# Substitutions in a nanobody against yeast YDL144C

The target, the uncharacterized Saccharomyces cerevisiae protein YDL144C: MSRILVIGAGGVGVITALSLWLKKESDVSLVVRSDYDRVLKHGYTIESCDYGRLEGWRPHHIYSSVEDAASAADNQGYNYIVVTTKNIIDGPVNSRVSNIIRPVLEKNKELHGPQLTTHILLVQNGIDIEKEIWAEFPREQYRYTVLSGIQLIGSTKIGSGHISQVGQDHLSCGAFDPQDAAAIQAANDFVRMYSNEGQNFVEFDPRVRYSRWKKLLYNAAINTSTALVGLDVPRCLEFGVNKKSTEIEVFHPAMREIIAIAASEGIIIEEEFITMFTEITRKKVFKPSMCVDCEKGQLMELEVILGNPIRIAKRNGVATPTLSILYNLLVLVQAKLKERKGLLKFDEKTATLVDE

The starting binder, a nanobody: EVQLVESGGGLVKPGGSLRLSCAASGFTFSSYAAAWFRQAPGKEREFVSAISSGGRTVYADSVKGRFTISRDNAKNSLYLQMNSLRAEDTAVYYCAAKYPKTYDWGQYDYWGQGTLVTVSS

Co-folded model of the target and the binder:
Amino acid sequence: MSRILVIGAGGVGVITALSLWLKKESDVSLVVRSDYDRVLKHGYTIESCDYGRLEGWRPHHIYSSVEDAASAADNQGYNYIVVTTKNIIDGPVNSRVSNIIRPVLEKNKELHGPQLTTHILLVQNGIDIEKEIWAEFPREQYRYTVLSGIQLIGSTKIGSGHISQVGQDHLSCGAFDPQDAAAIQAANDFVRMYSNEGQNFVEFDPRVRYSRWKKLLYNAAINTSTALVGLDVPRCLEFGVNKKSTEIEVFHPAMREIIAIAASEGIIIEEEFITMFTEITRKKVFKPSMCVDCEKGQLMELEVILGNPIRIAKRNGVATPTLSILYNLLVLVQAKLKERKGLLKFDEKTATLVDE
Amino acid sequence: EVQLVESGGGLVKPGGSLRLSCAASGFTFSSYAAAWFRQAPGKEREFVSAISSGGRTVYADSVKGRFTISRDNAKNSLYLQMNSLRAEDTAVYYCAAKYPKTYDWGQYDYWGQGTLVTVSS
């Protein structure tokens, strides 16, 4: 029976833990930070279009921190670490994925040495998100694989210990390194452990990098634009000049730039996906996740969604006029959010940043 | 041994046409994605166009509608038909190939030596 640690108790993380728990093939632990005491005492209330209504639900174990999960007296080592937190690489150092997972990797190594391979599943947006893991954990010193989870789900924490899932769970899971046999096997095993007999849709993804670049069409064009202006997708489309300018002058050019960047990396994405991604939320009055994060005063996944593709574009000589404007404006929005959180200080007397 | 050899470069007047070829050897070209890049004097290398093993194509905006990438897998060859050439198209053009299932810390596995295209009146 696999021991699974889910890190992040937002809408995605809780539903991930629930799906694994319902399958009854895994020992499921969840890191629950601010809601820990509430969930310990009362459990979760979950309203799920896939799994129905649950009251008082907990996974097999809950912890208030990753450090507590790693140091628990009955910890026999985790086979999987599932990271569902936002990946804010320009944020606080302790929020970096490598720092978040380090206590578990160190404990697994202490308990089992090279005999336990730790499978790190990144259920996070963006591209090049695995590179931090490979850079921080040399494979000579650590036994692990890095897996990609692309989850299309409409799940939100709507109150302390209260999760609402209105969008059906679709998960694609694969290996970032398609030549790593252990990672491929671990991804297939996770698909089996996550699948709930037609209640959700989960599949092995043999082309993780292609899938992430394809999803980036939506994230880099639509998530970013909606976050910048604070509007849902239908409003962005309807409020445009002649009800056309948003898609013709913003969404489509941004998506074409992503397709060119991906092609410069040898990944060919079909141009038909521009239309597909423009249309899938045209009639759905909701705000994409980056827009929601911004409105809640939370930092955005700006670097993994826009910064990383722009850096690749510069290296490969791909012009990105639309993406660059979106990125530079959102850098200012991110700085405003950091200032409100006390992570950035501006000295109004000198009109300069305070380097402290 | 793997080789990509470009040919067909030369001097051409603005508004003219030129066809570049890239001969591939030492690997199963039909299984690879292929691309053209170019580098103008004093500038960074820039992406021009790519074609998948299955024939799907992508173009940089600066060349879309003027350039056509194609492949002939039977001849292990990649082509770039360049029409309506402009002074800014002057560059050394490079052929590149990538096996699409290889995890990719860089982008393309194999590169040619380049062929010079000069667009001048």

The site is largely helical and rich in acidic residues. The binder's CDR2 loop and framework meet the target around A263, I268 and G317, while its CDR3 loop reaches from target G266 to W134 and P178.

Numbering is sequential along each chain, with no antibody scheme: positions up to 121 here are the binder's, and higher ones the target's. All structures and outcomes come from computational prediction, not measurement. Each mutant is compared with the template, the best design so far.

## R to S at position 56, Y to F at position 103

Q: R56 in CDR2 forms a salt bridge with target E270. Y103 in CDR3 hydrogen-bonds to E130 and rests against W134 and F176 to P178. What do serine and phenylalanine do in their places?

A: The pair is predicted to be harmless, and the template stays. Both polar links vanish, but F103 keeps the ring contacts and binder W105 now touches E130. The ring probably matters more than its hydroxyl.

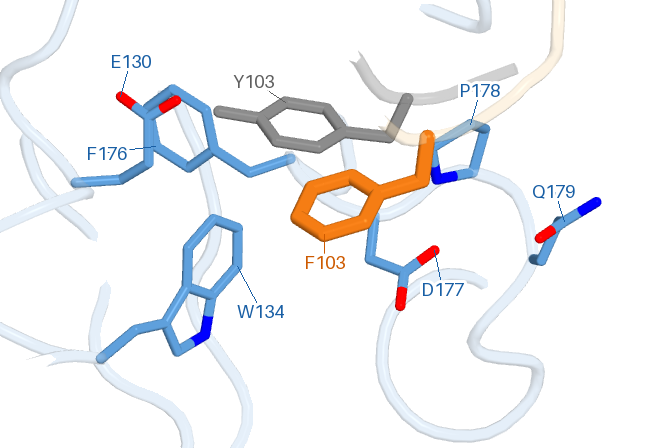
Y to F at position 103, with the old side chain gray, the new one orange, and target residues including E130, W134 and P178 blue. In every panel, a dashed line is a polar contact in that particular model; the text counts only contacts that most of the models share.

## A to L at position 33, Y to D at position 108

Q: A33 in CDR1 grazes target G266. Y108 in CDR3 lies against S264 and G266 and hydrogen-bonds to the A263 backbone. How does a mutant with L33 and D108 fare?

A: It underperforms in silico and is dropped. No reliable binding arrangement emerges, so contacts cannot explain why. Leucine may be too bulky, or aspartate may replace a ring poorly on an acidic surface.

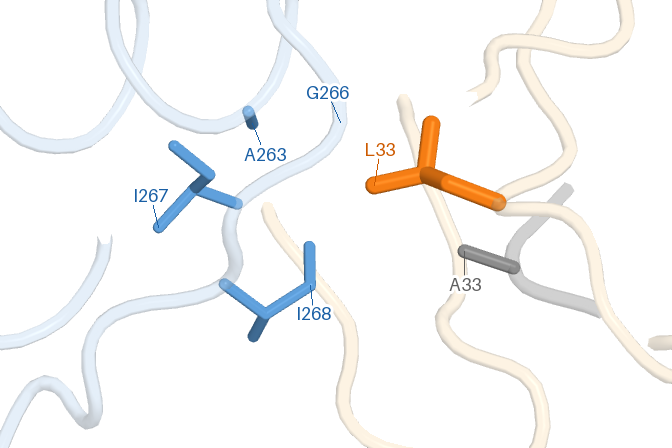
A to L at position 33, near target G266 and I268.

## K to Y at position 101, D to N at position 104

Q: In CDR3, K101 brushes target P178, while D104 holds R209 by a salt bridge and a backbone hydrogen bond. What follows from uncharged Y101 and N104?

A: The mutant is level with the template in silico and is not kept. Y101 leans on target R207, N104 has no lasting partner, and binder Y103 leaves W134. The salt bridge seems dispensable, unless the new tyrosine compensates.

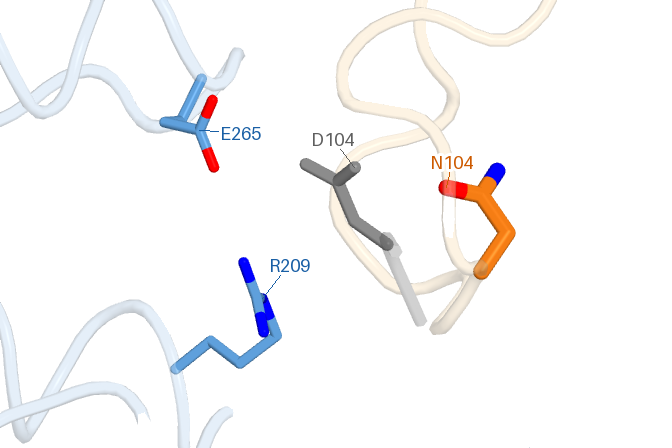
D to N at position 104, near target R209 and E265.

## S to D at position 31, Y to T at position 99, D to K at position 104

Q: S31 in CDR1 and Y99 in CDR3 make no stable target contact, and D104 pairs with R209. What happens with D31, T99 and K104?

A: This mutant outperforms by a wide margin in silico and becomes the template. D31 and T99 remain unengaged, and K104 only skims R209. Binder Y108 gains a hydrogen bond to the G266 backbone, while Y103 loses F176. A positive charge at 104 may suit the acidic site, but no substitution is isolated.

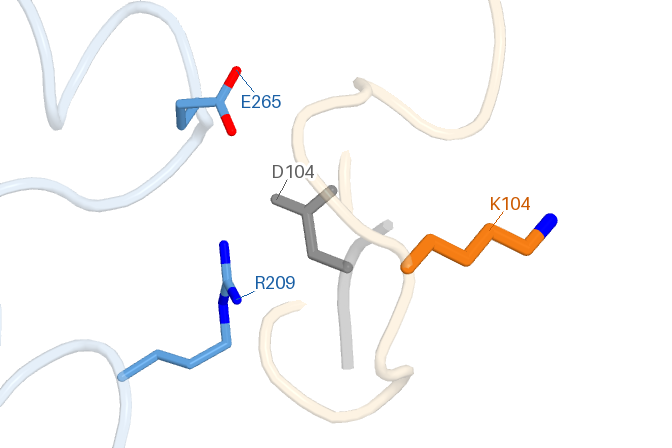
D to K at position 104, near target R209 and E265.

## A to S at position 35

Q: A35 in CDR1 has no regular partner on the target. Does serine's added hydroxyl matter?

A: It is predicted to be slightly harmful, so alanine stays. S35 has no partner either, and binder Y103 regains F176, which does not explain the loss. A polar group may sit less comfortably within the nanobody's own fold.

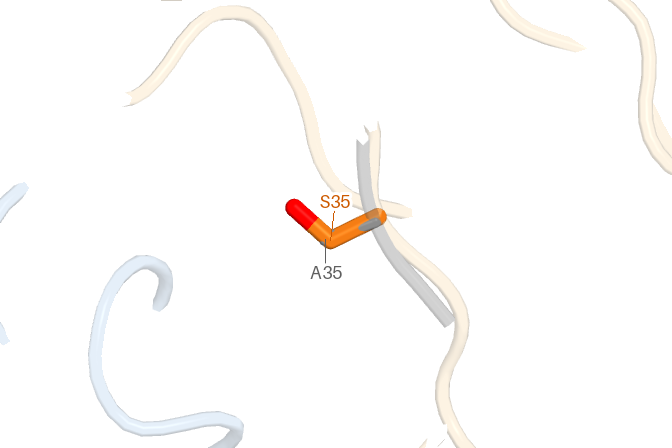
A to S at position 35, with no target residue close enough to draw.

## K to L at position 104, Y to W at position 108

Q: K104 skims target R209. Y108 covers S264 to G266 and hydrogen-bonds to the backbones of A263 and G266. How do L104 and W108 compare?

A: Together they are predicted to be very harmful and are discarded. L104 still skims R209, and W108 covers the same stretch but bonds to the S264 backbone instead. The lost charge, the altered bonding or both could be responsible.

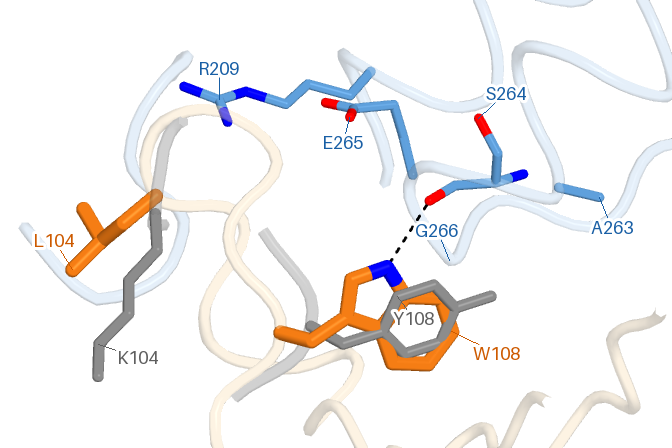
Y to W at position 108 and K to L at position 104, near target R209 and A263 to G266.

## A to V at positions 33 and 60, Y to W at position 108

Q: A33 grazes target G266, framework A60 has no stable contact, and Y108 bonds to the A263 and G266 backbones. What do two valines and a tryptophan bring?

A: The mutant strongly outperforms in silico, and all three substitutions enter the template. V33 fits against G266 and I268, V60 stays unengaged, and W108 again bonds to S264. Binder K98 trades its G266 contact for a hydrogen bond to the E265 backbone, while framework F37 loses S264 and F47 loses its bond to G317.

Since W108 appears in both a large loss and a large gain, its companions probably matter. Valine at 33 may fill space that alanine leaves open and leucine might crowd.

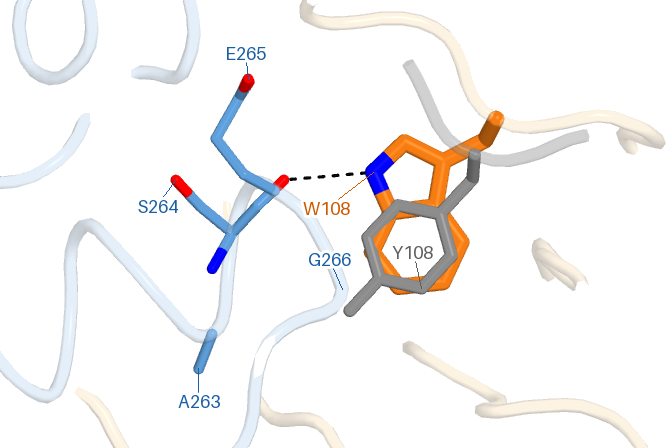
Y to W at position 108, near target A263 to G266.

## V to L at position 58

Q: V58 in CDR2 sits on the hydrophobic target residues I259, A263 and I268. How does the longer leucine do?

A: Leucine underperforms in silico and is set aside. It reaches A260 and E271 but leaves I268. Binder V33 also loses I268 and W108 loses E265, although R56 picks up I268 and CDR3 gains bonds to Q179. The extra length may shift neighbouring contacts out of place.

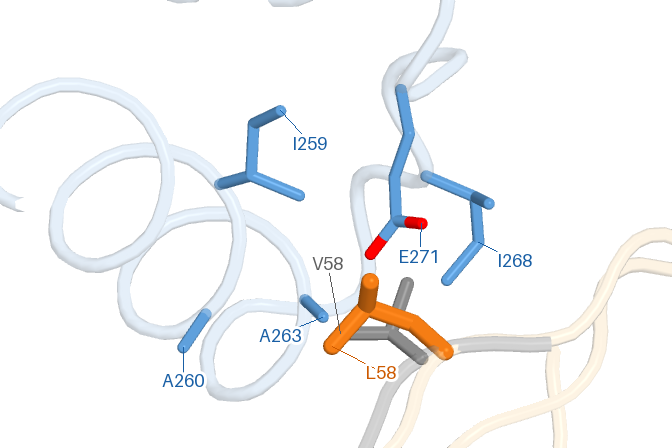
V to L at position 58, near target I259, A263 and I268.

## V to A at positions 33 and 60, Q to E at position 107

Q: V33 touches target G266 and I268, whereas V60 and CDR3's Q107 lack lasting contacts. What if both alanines return, along with E107?

A: The combination is predicted to be very harmful, and the template stands. A33 merely grazes G266, though binder F37 recovers S264. Lost packing at 33 is a plausible cause, but added negative charge near an acidic site, or an indirect effect at 60, could contribute.

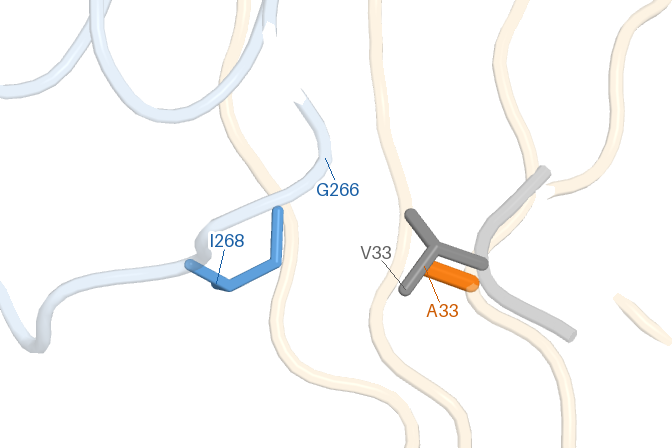
V to A at position 33, near target G266 and I268.

## W to Y at position 105, G to H at position 106

Q: In CDR3, W105 hydrogen-bonds to target E130 and lies against K131 and W134. G106 makes a backbone hydrogen bond to E265. What changes with Y105 and H106?

A: The pair is predicted to be slightly helpful and joins the template. Y105 keeps tryptophan's partners and also rests on E130. H106 hydrogen-bonds to D128, K131, E265 and R315 and touches I312. Histidine can both donate and accept hydrogen bonds, which probably suits these mixed charges.

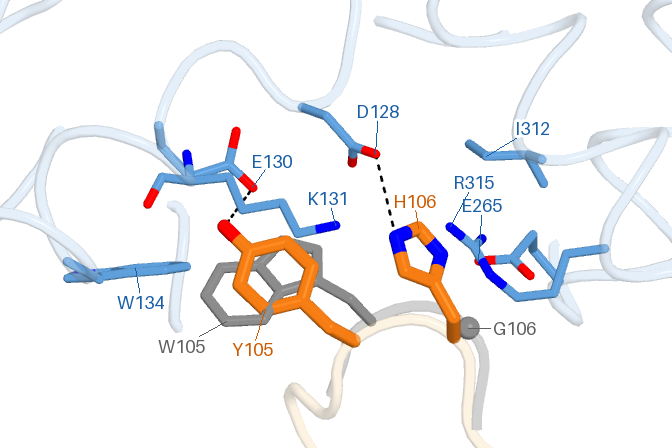
W to Y at position 105 and G to H at position 106, near target D128, E130, W134 and R315.

## V to L at position 58, alongside Y105 and H106

Q: V58 still sits on target I259, A263 and I268. How does leucine fare with CDR3 changed?

A: It is again predicted to be harmful, so valine stays. L58 once more exchanges I268 for A260 and E271. Binder R56 moves onto I268 and loses a salt bridge with E272, and H106 loses its bond to K131. The same result in two backgrounds suggests that this patch prefers the compact side chain.

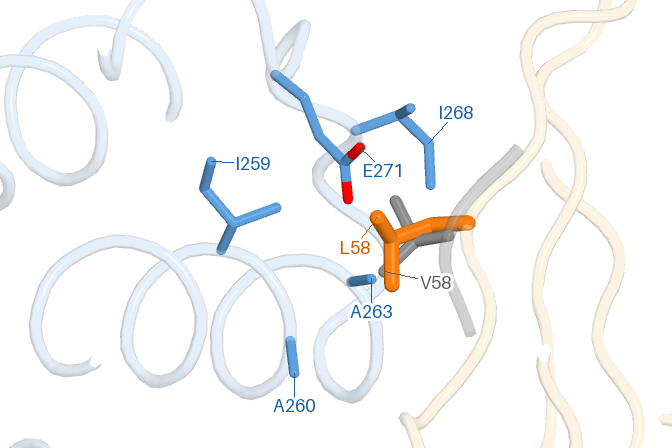
V to L at position 58, near target A260, I268 and E271.

## H to F at position 106

Q: H106 hydrogen-bonds to target D128, K131, E265 and R315. What does phenylalanine's ring do here?

A: The mutant underperforms in silico, and histidine is retained. F106 lies against E265 and R315, but its only hydrogen bond is a backbone one to E265, and several contacts elsewhere shift. This pocket apparently rewards a ring with polar atoms.

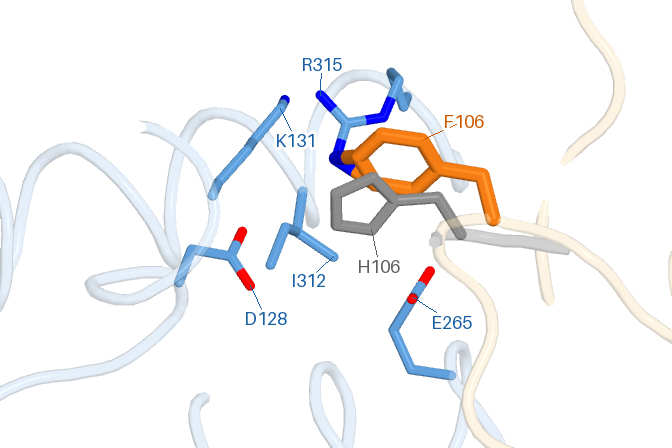
H to F at position 106, near target D128, K131, E265 and R315.

## T to N at position 99

Q: T99 in CDR3 has no stable target contact. What is the effect of asparagine?

A: The substitution is predicted to be harmless but is not adopted. N99 is equally unengaged, so either small polar residue seems to serve.

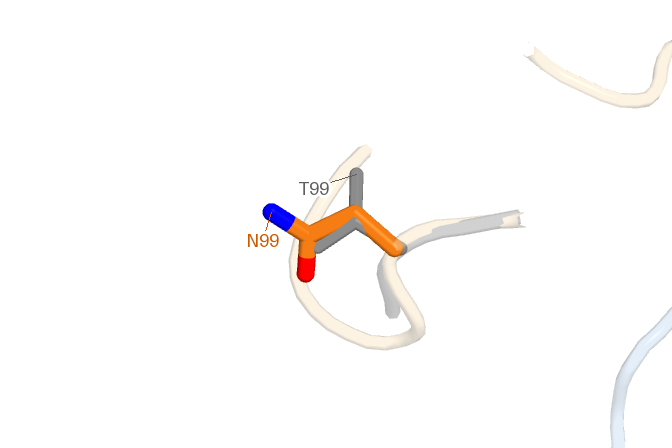
T to N at position 99, with no target residue close enough to draw.

## T to N at position 99, Y to W at position 105, Q to A at position 107

Q: T99 and Q107 lack regular partners, while Y105 bonds to target E130 and lies against K131 and W134. How do N99, W105 and A107 compare?

A: The mutant roughly matches the template in silico and does not replace it. W105 keeps K131 and W134 but loses E130. Binder H106 loses its bond to K131, and T102 gains a backbone bond to R209. Either aromatic residue appears acceptable at 105.

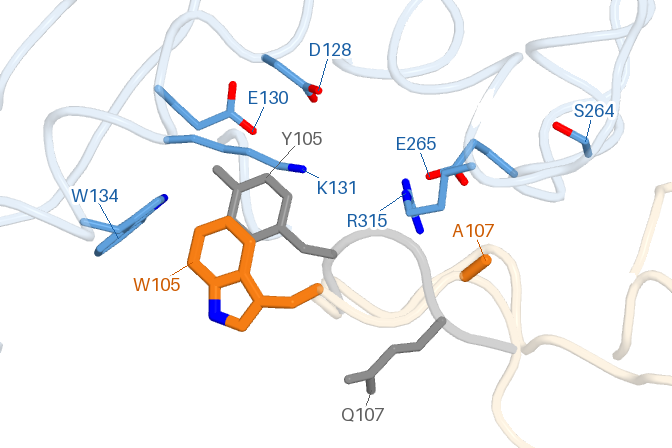
Y to W at position 105 and Q to A at position 107, near target E130, K131, W134 and E265.

## The resulting design

The best design is the template that gains Y105 and H106. It also carries D31, V33, V60, T99, K104 and W108, and far outperforms the starting nanobody in silico, with a confidently predicted interface.

Its sequence: EVQLVESGGGLVKPGGSLRLSCAASGFTFSDYVAAWFRQAPGKEREFVSAISSGGRTVYVDSVKGRFTISRDNAKNSLYLQMNSLRAEDTAVYYCAAKTPKTYKYHQWDYWGQGTLVTVSS

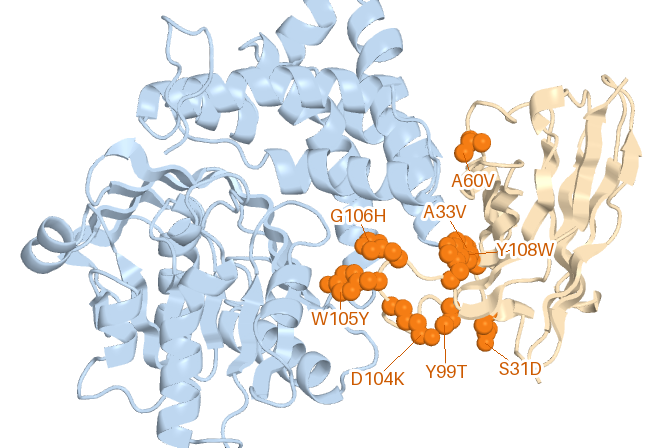
The final complex, with the target pale blue, the binder pale orange, and side chains that differ from the start as orange spheres.

## What this target wants from a binder

The predictions favor compact hydrophobic side chains at binder positions 33 and 58, flanking target I268, with framework F47 against A263, S264 and V318. They favor aromatic rings at 103 and 105 around target W134, a hydrogen-bonding histidine at 106, and a ring at 108 over S264 to G266. Tryptophan at 108 is supported only in company with V33, V60 and K104, and lysine at 104 is itself never tested alone. The starting salt bridges from 56 and 104 appear dispensable.

The predictions disfavor leucine at 58, phenylalanine at 106 and, slightly, serine at 35. L33 with D108, L104 with W108, and restoring A33 and A60 with E107 are also combinations to avoid.